User: How does a small helical protein grip a surface that mixes exposed isoleucines, backbone groups and charged side chains? The target is a PTS EIIA type-4 domain-containing protein from a Gemmatimonadaceae bacterium.

Target sequence: MSSRGLALVAGHGDYASGLLSAAAEIIGETSAFVTMSNRNLGADEIERLMRELVSSRGIRVIFTDLPAGSCTIAARRVVRSQPDVTLVTGANLAALLHFASHEAGTAYEAASSAAERAKASVLVVGSPDGN

Starting binder: MSEYYKLVQRAIRIFKALQRNPEDEEIIAQAAEVLGELRAIKVKSPGYQWFLKNYIPDMAKVLKESEEEVAQ

This is the structural model for those sequences.
């Protein structure tokens, strides 16, 4: 584990654990990440758990599955009160791989570069005419 | 652990150290060596190929910038 901290991956169902499983298959280990699910939890409880993890594990970046939902609501509250923590919503495998393999000077720079990689990895392949 | 995973994990450690210490000549030398290994490794997995195709150019740029900094 880096002394600089970890990222948190949070979302519905097996989103976080599934993404970590996939990331491990590409780069071997994913010790940069902590995971959580919103199962049976509301945004207030998720926020409390996120704050505990941020403090105890040195989390600087939070990745969530969607721009909305209880994990993202909780994460927005955390970021509002803790300026050294950044949120990336709608995160995919490319975001996590980029974060794990690159160094940045700030949490915002790390989050921004991961988000740009994530967006760049989403392609539409097919014919525009629908034939 | 496969040779691919060992190499990638070592590369990540070295390049993160280089980004934190961009003028350290020993780290620069280690980064140059591991970048050559990344370019030479043969992998069959399309996922590994995709990762390397994105990772190698990023790290080559990091290394070039460090080499130019020290050369001044």
């Amino acid at each position: 584990m880096s002394s600089r901290g970890l990222a948190l991956v949070a979302g519905h169902g097996d989103y976080a654990s599934g993404l970590l499983s996939a990331a491990a298959e590409i780069i071997g280990e994913t010790s940069a990440f902590v995971t959580m699910s919103n199962r049976n939890l509301g945004a207030d409880e998720i926020e409390r758990l996120m704050r505990e993890l941020v403090s105890s594990r040195g989390i600087r970046v939070i990745f969530t599955d969607l721009p909305a939902g209880s994990c993202t609501i909780a994460a927005r509250r955390v970021v509002r009160s803790q300026p050294d923590v950044t949120l990336v919503t709608g995160a995919n495998l490319a975001a996590l791989l980029h974060f794990a393999s690159h160094e940045a000077g700030t949490a915002y720079e790390a989050a921004s570069s991961a988000a740009e990689r994530a967006k760049a990895s989403v392609l539409v392949v097919g014919s525009p005419d629908g034939n | 652990m496969s040779e691919y995973y060992k190499l990638v994990q070592r590369a990540i450690r070295i390049f993160k150290a280089l980004q934190r210490n961009p003028e350290d000549e020993e780290i620069i030398a280690q980064a140059a060596e591991v970048l050559g290994e990344l370019r030479a490794i043969k992998v069959k997995s399309p996922g590994y190929q995709w990762f390397l195709k994105n990772y190698i150019p990023d790290m080559a740029k990091v290394l070039k910038e460090s080499e130019e900094e020290v050369a001044q």

Advisor: It has to cover the greasy parts while giving polar groups partners to replace water. Here, binder helices 1 and 3 meet the target around Glu25 to Glu29 and Ala94 to Glu103, reaching Arg117 as well. All structures and binding effects here are computed, not measured.

User: The first step is Q9M+K16R+R20I. Binder Gln9 and Lys16 hydrogen-bond to the backbone of target Ile27 and Ala100, respectively, and Arg20 forms a salt bridge with target Glu103. Is it worth synthesizing for tighter binding?

Advisor: No, it is predicted to bind far worse, with no reliable placement on the target. Methionine and isoleucine cannot supply those polar bonds, a plausible cause, though no mutation can be singled out. The starting design remains the baseline, the best so far.

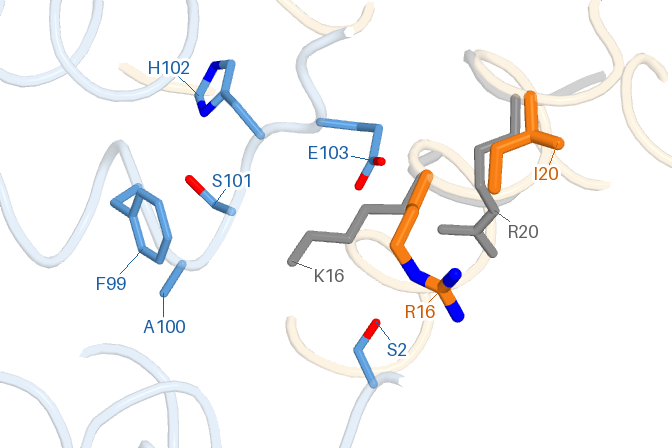
K16R and R20I overlaid on the earlier pose near target Ala100 to Glu103, with old side chains gray, new ones orange and target residues blue. Here and below, any dashes link polar atoms that lie close in one sampled model; a bond that most other predictions lack is treated as absent in the text.

User: Binder Leu38, in helix 2, has no lasting target contact. Does L38A leave affinity intact?

Advisor: No, predicted affinity drops sharply, and the docking becomes uncertain. Target contacts don't explain this; the leucine may support the binder's own fold.

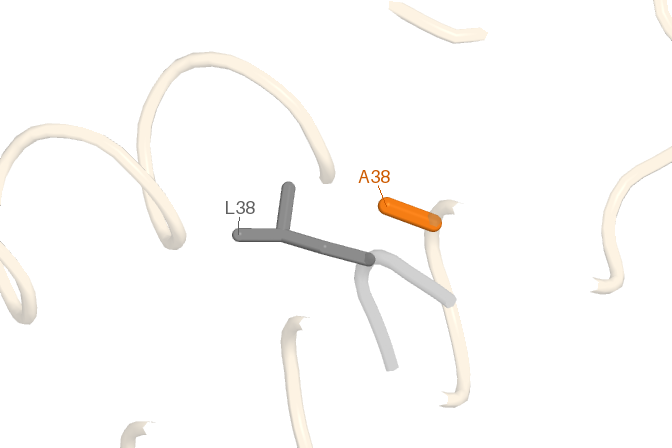
L38A, with no target residue close enough to show.

User: Binder Gln19 lies against target Glu103 and hydrogen-bonds to its backbone. Is Q19L a better binder than the baseline?

Advisor: No, it is modelled as much poorer, without a dependable pose. A bulky, greasy side chain may sit badly beside that glutamate.

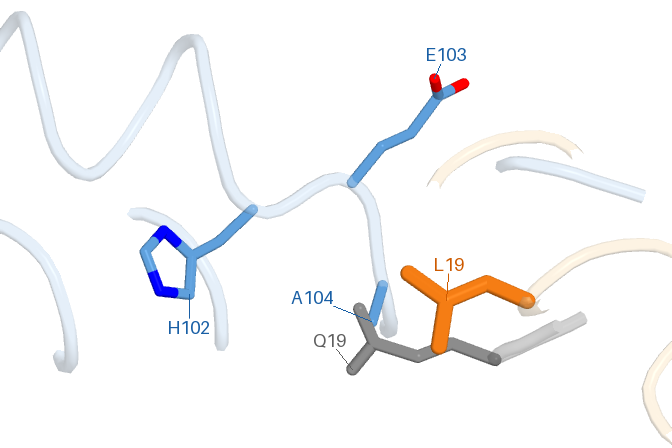
Q19L near target His102, Glu103 and Ala104.

User: Binder Ser45 sits in a loop, without steady target contact. Claim: S45D binds better. Agree or disagree?

Advisor: Disagree; it is predicted to bind worse. The aspartate finds no steady partner either, so contacts leave the loss unexplained.

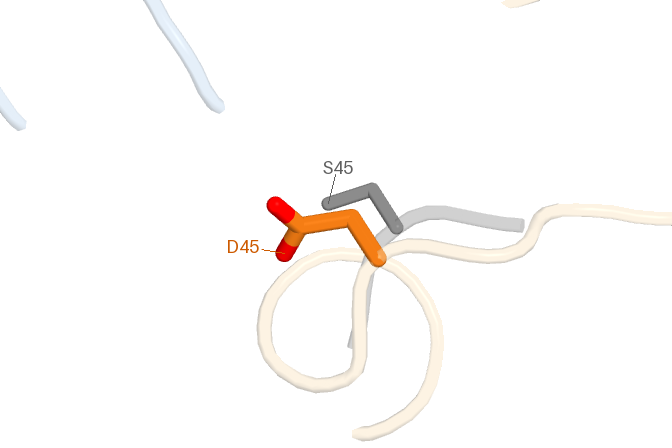
S45D, with no target residue within drawing range.

User: Next is S45D+Y48R, which also replaces binder Tyr48, resting on target Ile26. Is it going to bind worse?

Advisor: No, the prediction is better, and this becomes the baseline. Arg48 still covers Ile26 and adds a hydrogen bond to the backbone of target Glu25, while Asp45 grazes Ile26. Since S45D alone hurts, arginine probably drives the gain, its long stem packing while its tip donates the bond.

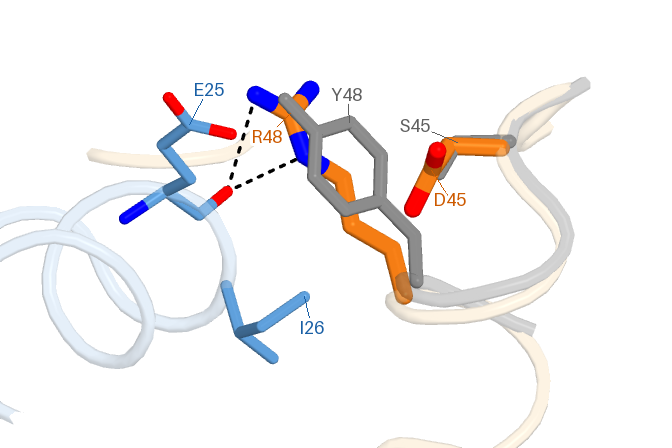
Y48R and S45D beside target Glu25 and Ile26.

User: Consider Y5S+Q19R+F51V. Binder Tyr5 bonds to target Glu25's backbone and lies over Ile27 and Gly28; binder Gln19 holds target Glu103; binder Phe51 covers target Ile26, Ile27 and Ser101. Worth making?

Advisor: No, binding is expected to be far weaker, and no convincing complex emerges. Shrinking two aromatic residues probably strips away much packing, though Q19R may contribute.

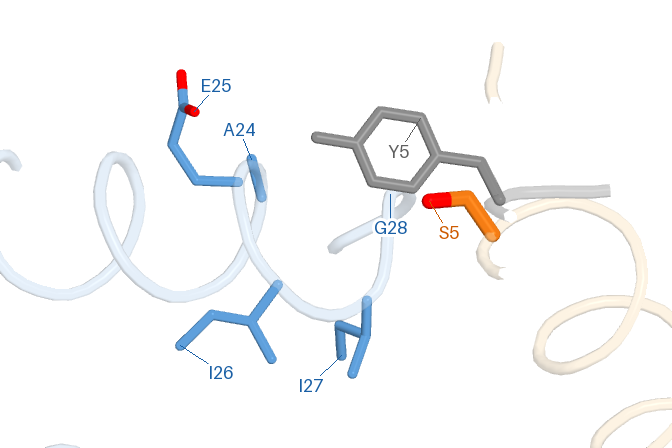
Y5S against target Ala24 to Gly28.

User: Binder Asp58 hydrogen-bonds to target His102 and forms a salt bridge with target Arg117. Does affinity survive D58L?

Advisor: No, computed affinity falls steeply. Leucine still touches His102 but makes neither polar bond. Extra packing by binder Ile12, Lys16 and Arg20 does not compensate, suggesting that this spot needs the carboxylate.

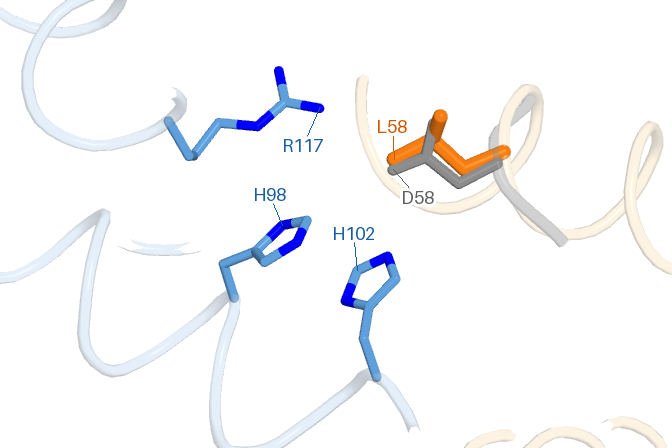
D58L among target His98, His102 and Arg117.

User: Binder Glu26, in helix 2, makes no regular target contact. Does E26K improve on the baseline?

Advisor: No, they are predicted to be on par. Lysine also stays clear of the target, probably why the charge reversal matters little. Glu26 stays.

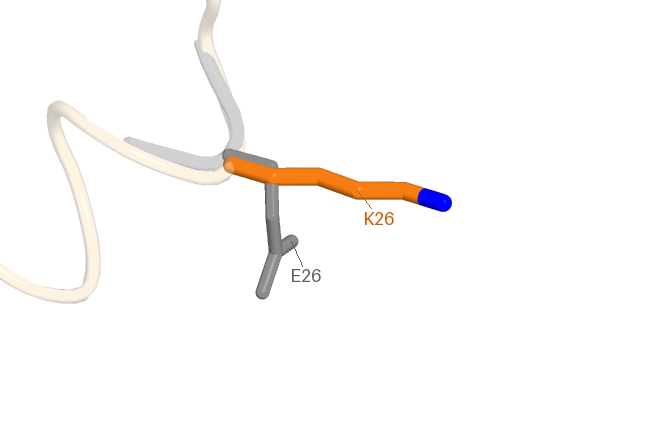
E26K, with no target residue near enough to draw.

User: Binder Gly47 brushes target Ile26, binder Arg48 bonds to target Glu25's backbone, and binder Trp50 rests on target Ala94. I claim G47D+R48K+W50Y binds better. Agreed?

Advisor: Disagree; it is modelled as worse. Asp47 packs against Ile26, but Lys48 loses the hydrogen bond and Tyr50 loses hold of Ala94. Shorter reach at both positions may be responsible, as may a charge pressed against isoleucine.

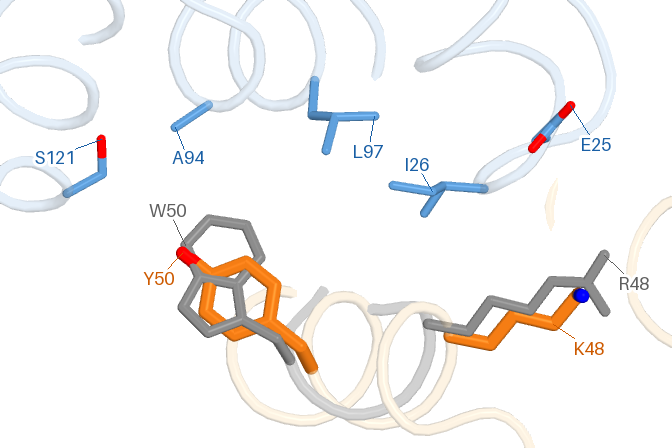
R48K and W50Y near target Glu25, Ile26, Ala94 and Leu97.

User: Binder Glu67, late in helix 3, has no steady target partner. Will E67Q bind worse?

Advisor: No, about equally in the predictions. Glutamine gains no contact, so the charge here seems unimportant to binding. The baseline is unchanged.

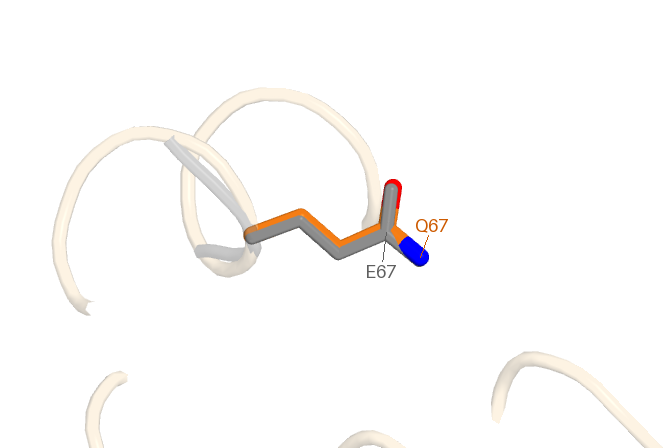
E67Q, shown without any nearby target residue.

User: Take E3A+Y5F+D45N. Binder Glu3 has no stable target contact, Tyr5 bonds to target Glu25's backbone, and binder Asp45 skims target Ile26. Is this one worth synthesizing?

Advisor: Yes, likely: it is predicted to bind better and becomes the baseline. Phe5 gives up the hydrogen bond but still covers target Glu25, Ile27 and Gly28, so the ring seems to matter more than the hydroxyl. Ala3 and Asn45 change no contacts, while binder Phe51 now reaches target Leu97. Removing two negative charges may suit this glutamate-bearing patch, but the credit cannot be divided.

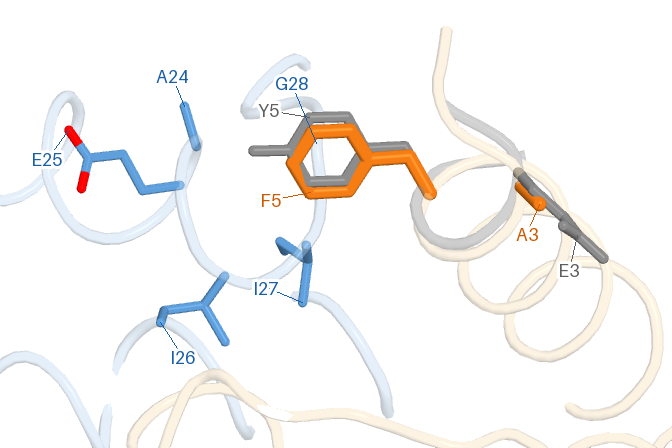
Y5F and E3A, with target Ala24 to Gly28.

User: Binder Gln9 bonds to target Ile27's backbone and touches Glu29, and binder Arg48 bonds to target Glu25's backbone. Does Q9N+R48F preserve affinity?

Advisor: No, there is a large predicted drop. Asn9, one carbon shorter, hardly reaches its partners, and Phe48 packs on target Ile26 without a hydrogen bond. Binder Phe51 also loses target Leu97. The two missing backbone bonds are the likeliest cause.

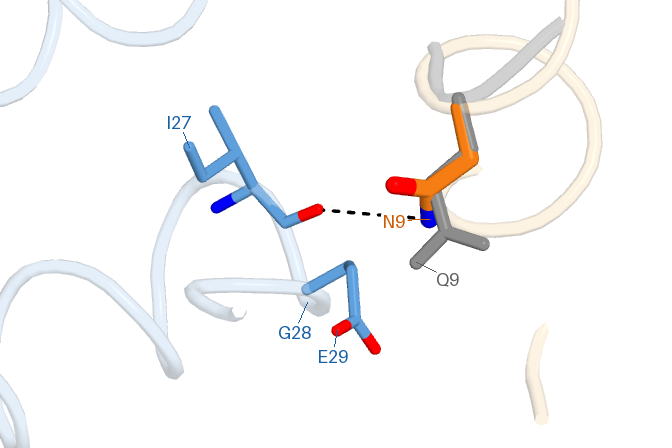
Q9N beside target Ile27, Gly28 and Glu29.

User: Binder Gln19 and Arg48 bond to the backbone of target Glu103 and Glu25, and binder Tyr55 lies on target Ser101. Is Q19A+R48K+Y55F the better binder?

Advisor: No, it is computed to be level with the baseline, which stays. Ala19 and Phe55 keep their packing, Lys48 makes only glancing contact, and both backbone bonds vanish. Gains and losses may cancel. Alanine's tolerance here suggests that leucine's trouble at 19 involves more than a lost bond.

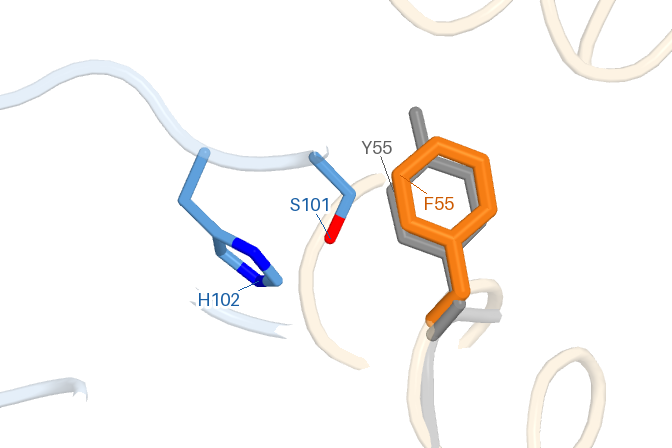
Y55F, one of this step's mutations, near target Ser101 and His102.

User: Binder Arg20 pairs with target Glu103, and binder Phe51 covers target Ile26, Ile27, Leu97 and Ser101. Claim: R20Y+F51Y binds better. Your view?

Advisor: Disagree; predicted binding is about equal, so neither mutation is kept. Tyr20 trades the salt bridge for packing on target Arg4. Tyr51 retains its neighbors and adds a hydrogen bond to Ser101. These changes may offset each other, or both may matter little.

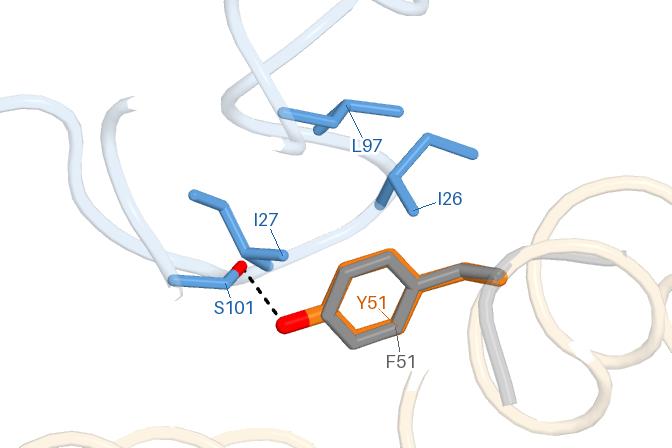
F51Y among target Ile26, Ile27, Leu97 and Ser101.

User: Binder Ile12 packs against target Ser101. Binder Lys16 bonds to target Ala100's backbone and touches His102 and Glu103. Is I12S+K16Q going to bind worse?

Advisor: Yes, far worse in the model. Both new residues hydrogen-bond to Glu103, but the Ser101 packing and Ala100 bond disappear. Binder Val8 loses target Ile27, and binder Gln19 moves from Glu103 to target Ala104. Helix 1 seems to sit differently, and the new bonds do not make up for it.

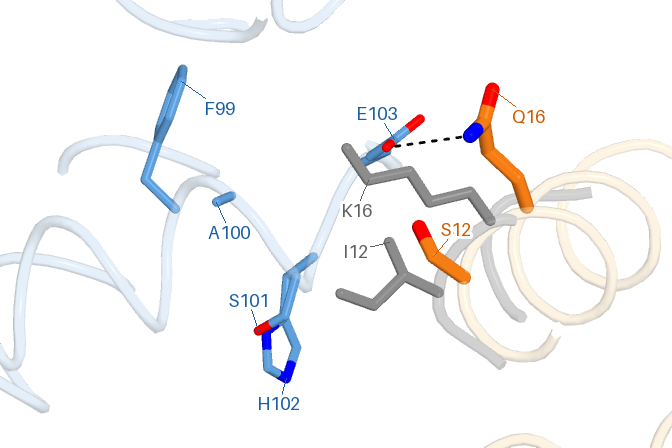
K16Q and I12S beside target Phe99 to Glu103.

User: What about Y55F alone, where binder Tyr55 rests on target Ser101? Worth synthesizing?

Advisor: Yes, probably; binding is predicted to improve, and it becomes the baseline. Phe55 keeps Ser101, while binder Ile12 gains target Ile27 and binder Phe15 gains target His102. Dropping the hydroxyl may let the surfaces settle closer. This also suggests that Q19A and R48K together masked its benefit earlier.

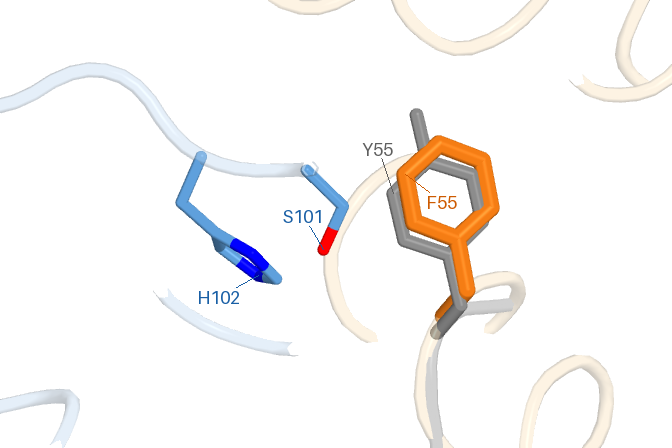
Y55F on its own, beside target Ser101 and His102.

User: Which design is best overall?

Advisor: This last one, carrying E3A+Y5F+S45N+Y48R+Y55F relative to the start. It is predicted to bind far better than the starting design, with a confidently modelled interface.

Final sequence: MSAYFKLVQRAIRIFKALQRNPEDEEIIAQAAEVLGELRAIKVKNPGRQWFLKNFIPDMAKVLKESEEEVAQ

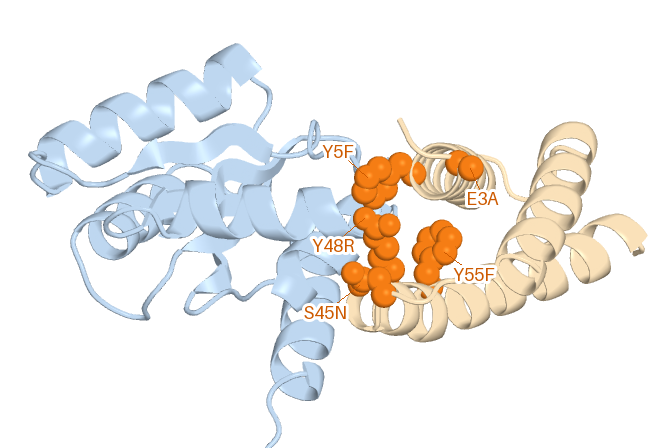
The final complex, with the target pale blue, the binder pale orange and side chains that differ from the start as orange spheres.

User: So what does this target want from a binder?

Advisor: The predictions favor a hydrophobic center ringed by polar groups with enough reach. Binder Phe5, Val8, Ile12, Phe51 and Phe55 cover the area around target Ile26, Ile27 and Ser101, with Trp50 on target Ala94. Position 55 prefers phenylalanine to tyrosine, while 51 appears to accept either ring.

Around that center, they favor binder Gln9, Lys16 and Arg48 bonding to the target backbone at Ile27, Ala100 and Glu25, although the evidence comes from combined mutations. Binder Asp58 pairing with target His102 and Arg117 is supported by a single mutation.

They disfavor shrinking the central side chains, shortening the backbone-bonding ones, putting leucine at binder 19 or 58, and trimming binder Leu38, even though it makes no steady target contact.